The target is Family 453, from Thermoproteaceae, possibly a single domain of it: MCVTKELLLRFYAEVNFSWRVMAHYRILATYGKPLDYYITEEPWRLYEVLEKAMGRHNAELMLRILSDWLSKNGCATTPEELKKILSNKNYWK

The starting design is a 64-residue minibinder: METIKEIIYKAIDEASDEYLYYLDKDYEKNGSDKVDFEEYPEAKVLDEIFKILHKLMKKVEEEQ

Modelled complex:
Amino acid sequence: MCVTKELLLRFYAEVNFSWRVMAHYRILATYGKPLDYYITEEPWRLYEVLEKAMGRHNAELMLRILSDWLSKNGCATTPEELKKILSNKNYWK
Amino acid sequence: METIKEIIYKAIDEASDEYLYYLDKDYEKNGSDKVDFEEYPEAKVLDEIFKILHKLMKKVEEEQ
Repeated sequence: MCVTKELLLRFYAEVNFSWRVMAHYRILATYGKPLDYYITEEPWRLYEVLEKAMGRHNAELMLRILSDWLSKNGCATTPEELKKILSNKNYWK
Repeated sequence: METIKEIIYKAIDEASDEYLYYLDKDYEKNGSDKVDFEEYPEAKVLDEIFKILHKLMKKVEEEQ
């Protein structure tokens, strides 16, 4: 699996500033922890966390954006594969 | 300063829904995660508002 915590952190650092601000505060308000905590400690919950904090439509939009970014950065992944990876602990360890 | 932080958070939250509308529209049209501010000047205003609100939130957090 080419999706790594390092790639996800790089995406987070490079993503649209306004989105990063919005996501940070919404997730912090909903869960008491920032988005980068979930990237490093519980990446298998990332879809859940985005969906709860931002809504399903925006979470699906982010899957598409992240999938495109990953594909341009050496990790060809579809949004459907990515959703599974970010929802299932079995992909991580 | 939970009251001040709550007010800033609410402003961020309200601006977020508007910004996401433009991000979604631009992404569907152009495949970009960066909103074209010439096509969507409202998004440019929102982007500047996020910069201000984030800076204020950081300042409040530093004072606690």

The site is mostly helical. The target offers a nonpolar patch of Phe17, Val21, Met22 and Tyr25, bordered by Ser18 and Arg26, and another around Leu61 and Ile65, bordered by His57, Asn58, Arg64 and Asp68. The binder's first helix runs across both, while its second lies over the Phe17 patch. Structures and outcomes here are all computed, with each change judged from a predicted interface and nothing measured.

The first design puts leucine in place of His54 and glycine in place of Met57, and is predicted to impair binding. In the parent, the best design so far, both second-helix residues rest on target Tyr25, and the histidine also hydrogen-bonds to it and touches Phe17 and Val21. No reliable placement emerges for the variant, but glycine plausibly costs both packing and helix stability.

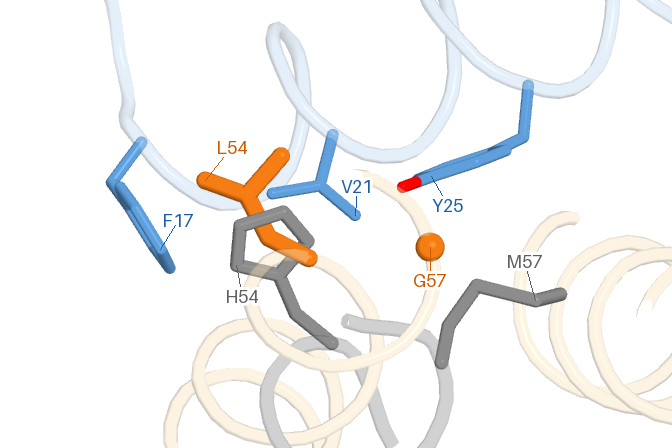
Leucine in place of His54 and glycine in place of Met57, with old side chains gray, new ones orange, and target Phe17, Val21 and Tyr25 blue. The close-ups each come from a single predicted structure, whose polar contacts are dashed; the discussion ignores those that don't recur across predictions.

Serine in place of Asp47, with tyrosine in place of Phe50, is also predicted to impair binding. The parent's aspartate hydrogen-bonds to target Ser18, and its phenylalanine covers Ser18 and Met22. Both changes could disturb the fit around that serine, though the modelled complex is too uncertain to tell.

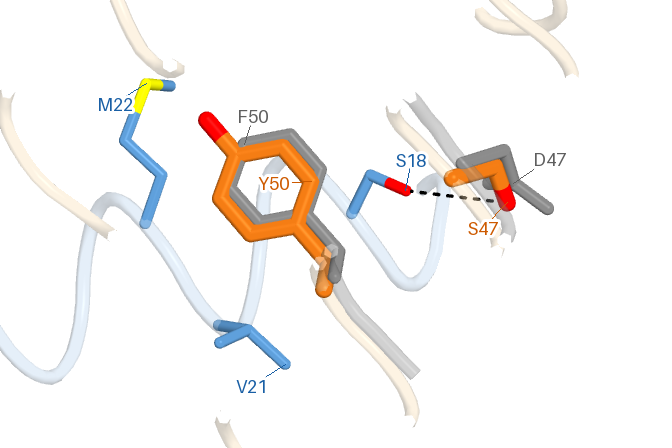
Tyrosine in place of Phe50 and serine in place of Asp47, beside target Ser18, Val21 and Met22.

On the first helix, leucines in place of Tyr9 and Ile12 and asparagine in place of Ser16 are predicted to impair binding severely. The original residues lie against target Tyr25 and, for the serine, Met22. The variant cannot be positioned with confidence, so the loss cannot be traced to one contact.

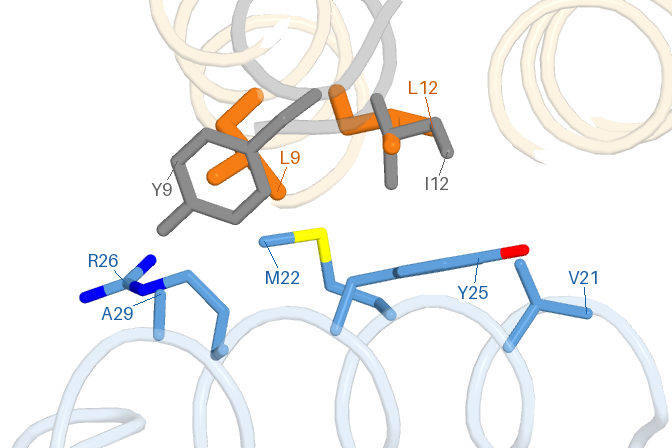
Leucines in place of Tyr9 and Ile12, near target Met22, Tyr25 and Arg26.

Lysine in place of Ile4 and leucine in place of Phe50 leave predicted binding about the same. Position 4 makes no lasting contact either way. The leucine keeps target Ser18 but loses Met22, which suggests that the aromatic ring is dispensable. The starting design remains the parent.

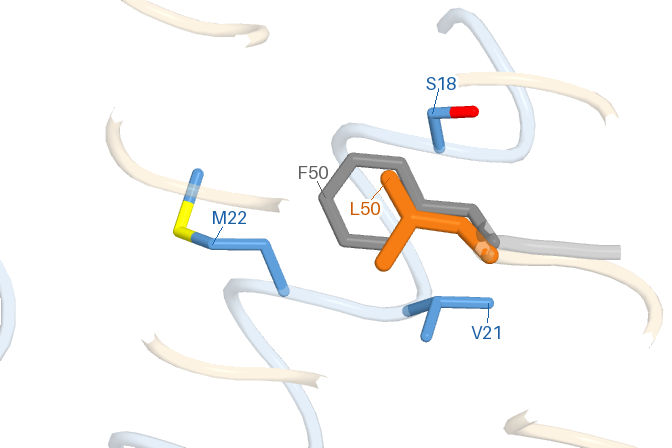
Leucine in place of Phe50, beside target Ser18, Val21 and Met22.

Proline in place of Asp13 and phenylalanine in place of Tyr27 likewise make little predicted difference. Proline gives up a salt bridge and a backbone hydrogen bond to target Arg26, but binder Ser16 gains a hydrogen bond to that arginine, perhaps compensating. Phenylalanine loses the hydrogen bond to target Asp68 while staying against Arg64 and Ile65. Neither change is kept.

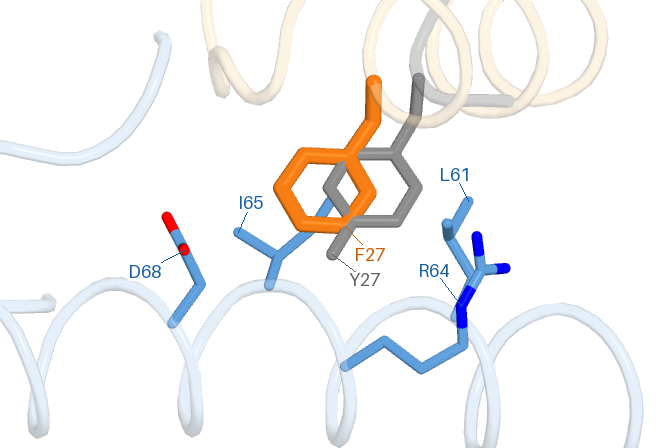
Phenylalanine in place of Tyr27, with target Leu61, Arg64, Ile65 and Asp68.

Glutamate in place of Asp24 and isoleucine in place of Val35 are predicted to improve binding. The longer acid keeps its hydrogen bond to target His57 and now reaches Leu61, while the isoleucine, in the loop, only grazes target Asn16. Binder Tyr19 and Phe50 also gain contact with target Trp19 and Val21, respectively. Added packing may explain the gain, and this becomes the parent.

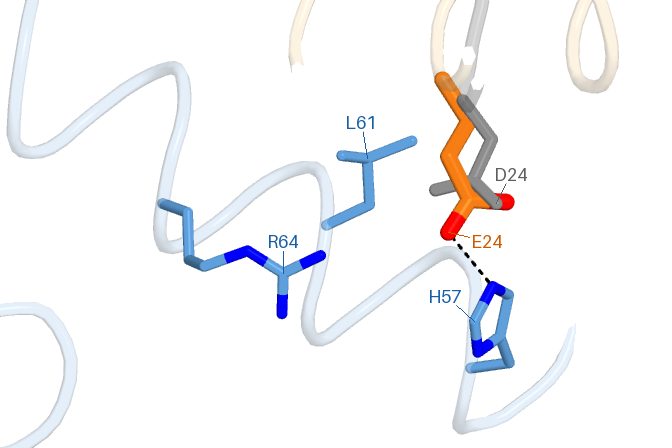
Glutamate in place of Asp24, with target His57, Leu61 and Arg64.

With serine in place of Leu20 and phenylalanine in place of Tyr27, predicted binding is essentially unchanged. Serine trades packing against target Met22, Met54 and Asn58 for a hydrogen bond to Asn58, and phenylalanine again drops the bond to target Asp68. A new salt bridge from binder Glu24 to target Arg64 may help balance the losses. The parent stays.

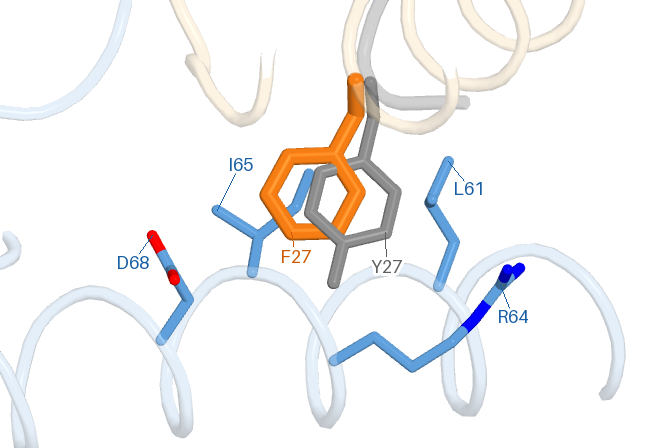
Phenylalanine in place of Tyr27, beside target Leu61, Arg64, Ile65 and Asp68.

The next design has glutamine in place of Tyr9, asparagine in place of Asp13 and phenylalanine in place of His54, and is predicted to improve binding. Glutamine adds a hydrogen bond to the backbone of target Tyr25. Asparagine loses the salt bridge to target Arg26 but keeps the backbone hydrogen bond, and binder Ser16 now bonds to Arg26 too. Phenylalanine covers target Phe17, Val21 and Tyr25, plausibly suiting that greasy surface better, while binder Glu61 takes over the histidine's hydrogen bond to Tyr25. The changes share the credit and all go forward.

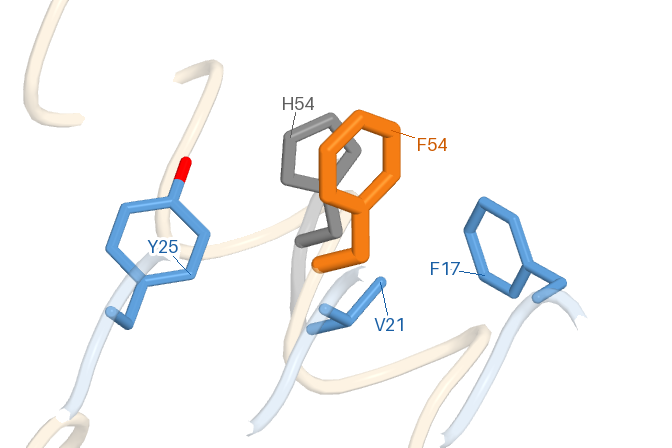
Phenylalanine in place of His54, with target Phe17, Val21 and Tyr25.

Phenylalanine in place of Tyr19, arginine in place of Glu24 and lysine in place of Glu61 are predicted to impair binding sharply. Position 19 loses its hydrogen bond to target Asn16, and position 61 its bond to target Tyr25. The arginine finds hydrogen bonds to target His57 and Asn58, but forfeits the salt bridge that Glu24 makes with target Arg64 in this parent. Bringing like charges together probably adds to the cost.

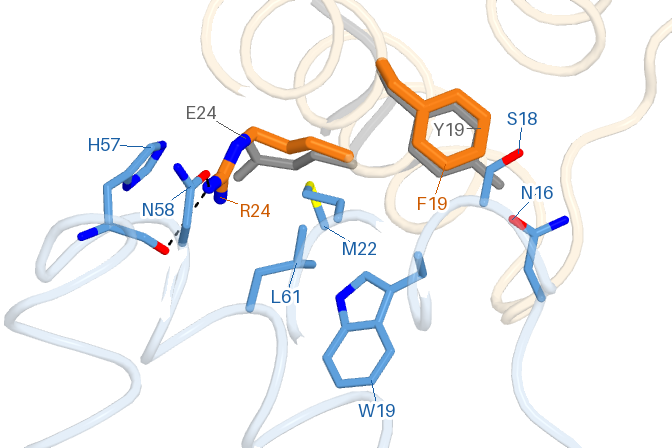
Arginine in place of Glu24 and phenylalanine in place of Tyr19, near target Asn16, Ser18, His57, Asn58 and Leu61.

Phenylalanine in place of Ser16 and serine in place of Lys34 impair predicted binding. The ring reaches widely, to target Trp19, Met22, Ala23, Arg26 and Met54, but cannot replace the hydrogen bond to Arg26. The loop loses its bond to the backbone of target Glu14, and binder Gln9 and Ile12 loosen their hold on target Tyr25, as though the added bulk displaces the helix.

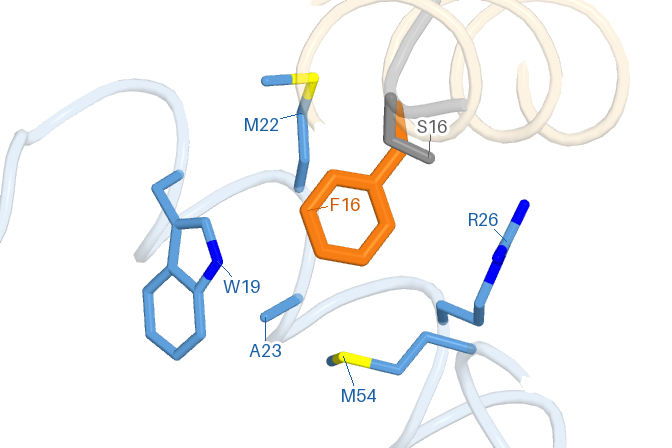
Phenylalanine in place of Ser16, among target Trp19, Met22, Ala23, Arg26 and Met54.

Tyrosine in place of Leu20, together with histidine in place of Lys34, is predicted to impair binding as well. Tyrosine leaves target Met22 for Trp19, Met54 and Met62, and bonds to the backbone of Ala23. The loop's link to target Glu14 disappears again, so either that loss or the larger ring could be responsible.

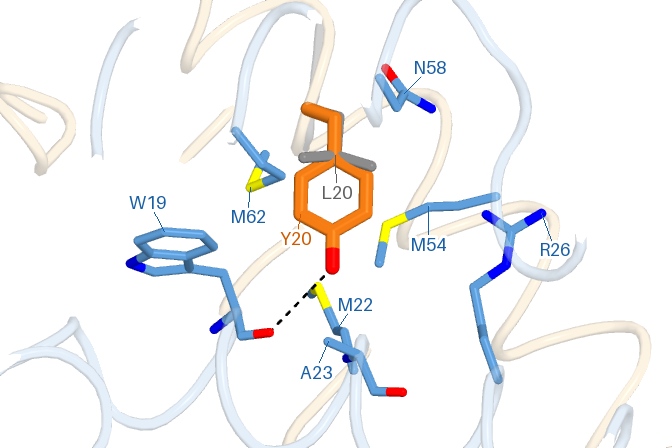
Tyrosine in place of Leu20, among target Trp19, Met22, Ala23, Met54, Asn58 and Met62.

Glutamine in place of Leu20 and tryptophan in place of Met57 are predicted to impair binding greatly. Glutamine hydrogen-bonds to target Trp19 and Asn58 but gives up Met22. Tryptophan still lies on target Tyr25, yet binder Gln9 and Ile12 both lose that residue, suggesting that the big indole crowds them out.

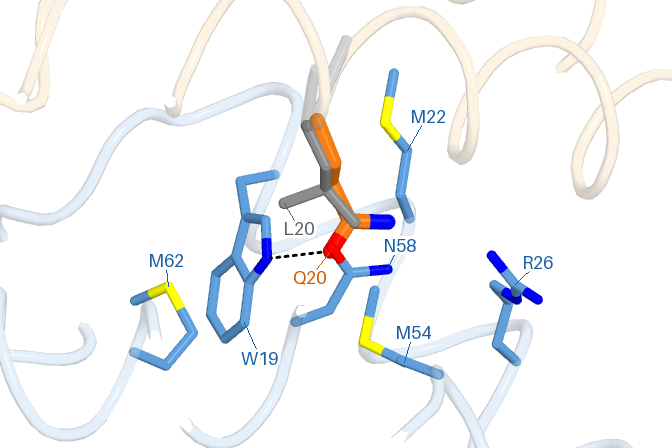
Glutamine in place of Leu20, near target Trp19, Met22 and Asn58.

Leucine in place of Ile12 and aspartate in place of Asn13 hardly move predicted binding. Leucine meets target Tyr25 as isoleucine does, while the aspartate only brushes target Arg26 despite its complementary charge. Binder Gln9 loses its contacts, perhaps offset by new packing on target Trp19 and Leu61. The parent is retained.

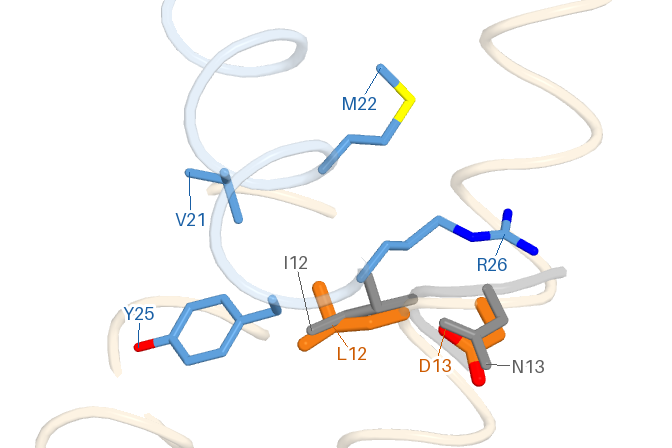
Leucine in place of Ile12 and aspartate in place of Asn13, with target Val21, Met22, Tyr25 and Arg26.

Phenylalanine in place of Glu24 and tryptophan in place of Phe50 are predicted to impair binding severely. Phenylalanine preserves the packing on target His57 and Leu61, but neither the hydrogen bond to His57 nor the salt bridge to Arg64. Tryptophan reaches no new target residue, and binder Phe54 loses target Phe17, possibly through crowding.

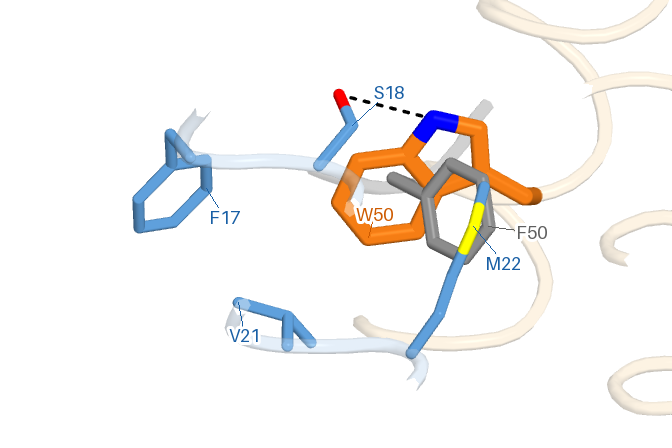
Tryptophan in place of Phe50, beside target Phe17, Ser18, Val21 and Met22.

Valine in place of Ala15 and aspartate in place of Glu28 are predicted to improve binding. Neither original first-helix residue holds the target steadily, nor does the valine, but the shorter acid forms a salt bridge with target Arg64. That is an appealing explanation, although contacts shift elsewhere too and valine could act within the binder. This design becomes the parent.

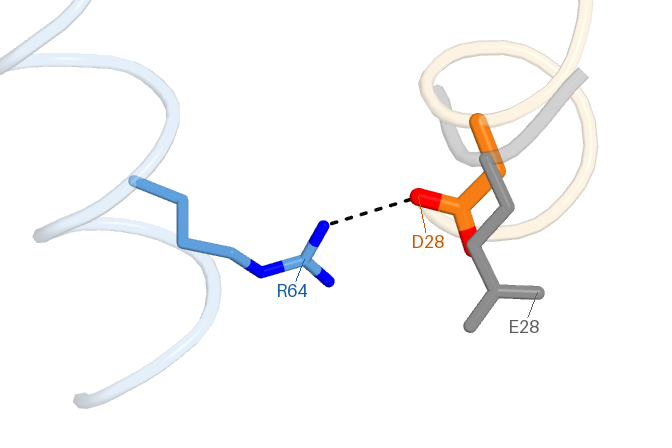
Aspartate in place of Glu28, with target Arg64.

Glutamine in place of Asn13 and tyrosine in place of Asp28 strongly impair predicted binding. Glutamine keeps the same contacts with target Arg26, whereas tyrosine exchanges the salt bridge to target Arg64 for a hydrogen bond. The lost charge seems the likelier cause, though the pair is not separated.

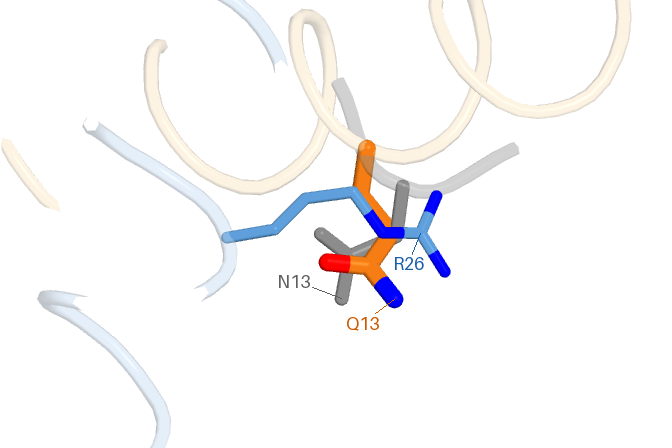
Glutamine in place of Asn13, with target Arg26.

Phenylalanine in place of Tyr40 and leucine in place of Phe50 are predicted to improve binding, and both are kept. Their own contacts do not explain it: loop position 40 has no steady partner on the target, and leucine withdraws from target Val21 and Met22 to just skim Ser18. The binder may settle differently, since its Leu20, Leu23 and Asp33 gain contact with target Met22, Leu61 and Val15, respectively.

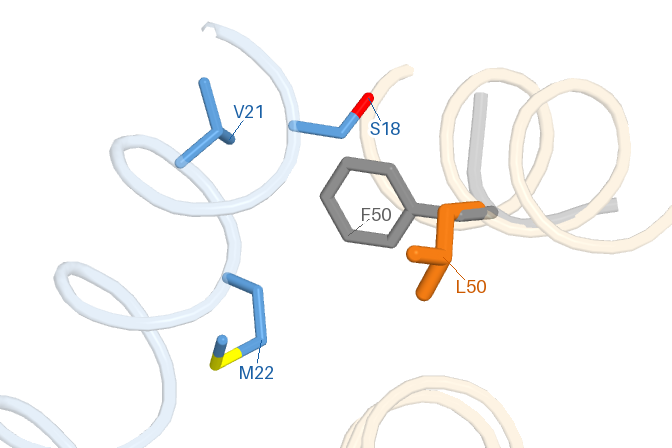
Leucine in place of Phe50, near target Ser18, Val21 and Met22.

This last design is the best overall, with a confidently modelled interface and predicted binding far better than the start: METIKEIIQKAINEVSDEYLYYLEKDYDKNGSDKIDFEEFPEAKVLDEILKILFKLMKKVEEEQ

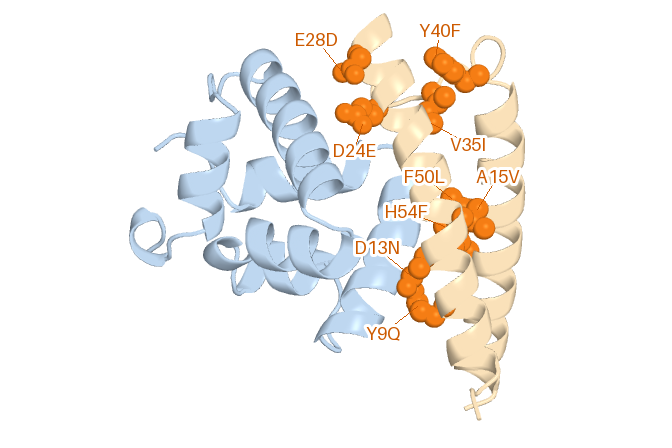
The final complex, with the target pale blue, the binder pale orange and side chains that differ from the start as orange spheres.

Because the changes come in groups, preferences at single positions remain inferences. The predictions favor surrounding target Tyr25 with binder Gln9, Ile12, Phe54 and Met57, and meeting target Arg26 with the polar Asn13, Ser16 and Asp17, with no need for a charge at 13. They favor acids facing target Arg64: glutamate at binder position 24, which also reaches target His57 and Leu61, and aspartate at 28. Binder Leu20 and Leu23 supply nonpolar packing, while Tyr19, Asp33, Lys34 and Asp47 hydrogen-bond along the target stretch from Glu14 to Ser18. Serine at 20 and phenylalanine at 27 appear tolerated, and leucine suffices at 50.

The predictions disfavor designs that replace the binder's acids at 24 and 28 with basic or aromatic residues, give up Lys34, put glycine or tryptophan at 57, or add larger side chains at 16, 20 or 50, even where these touch more of the target.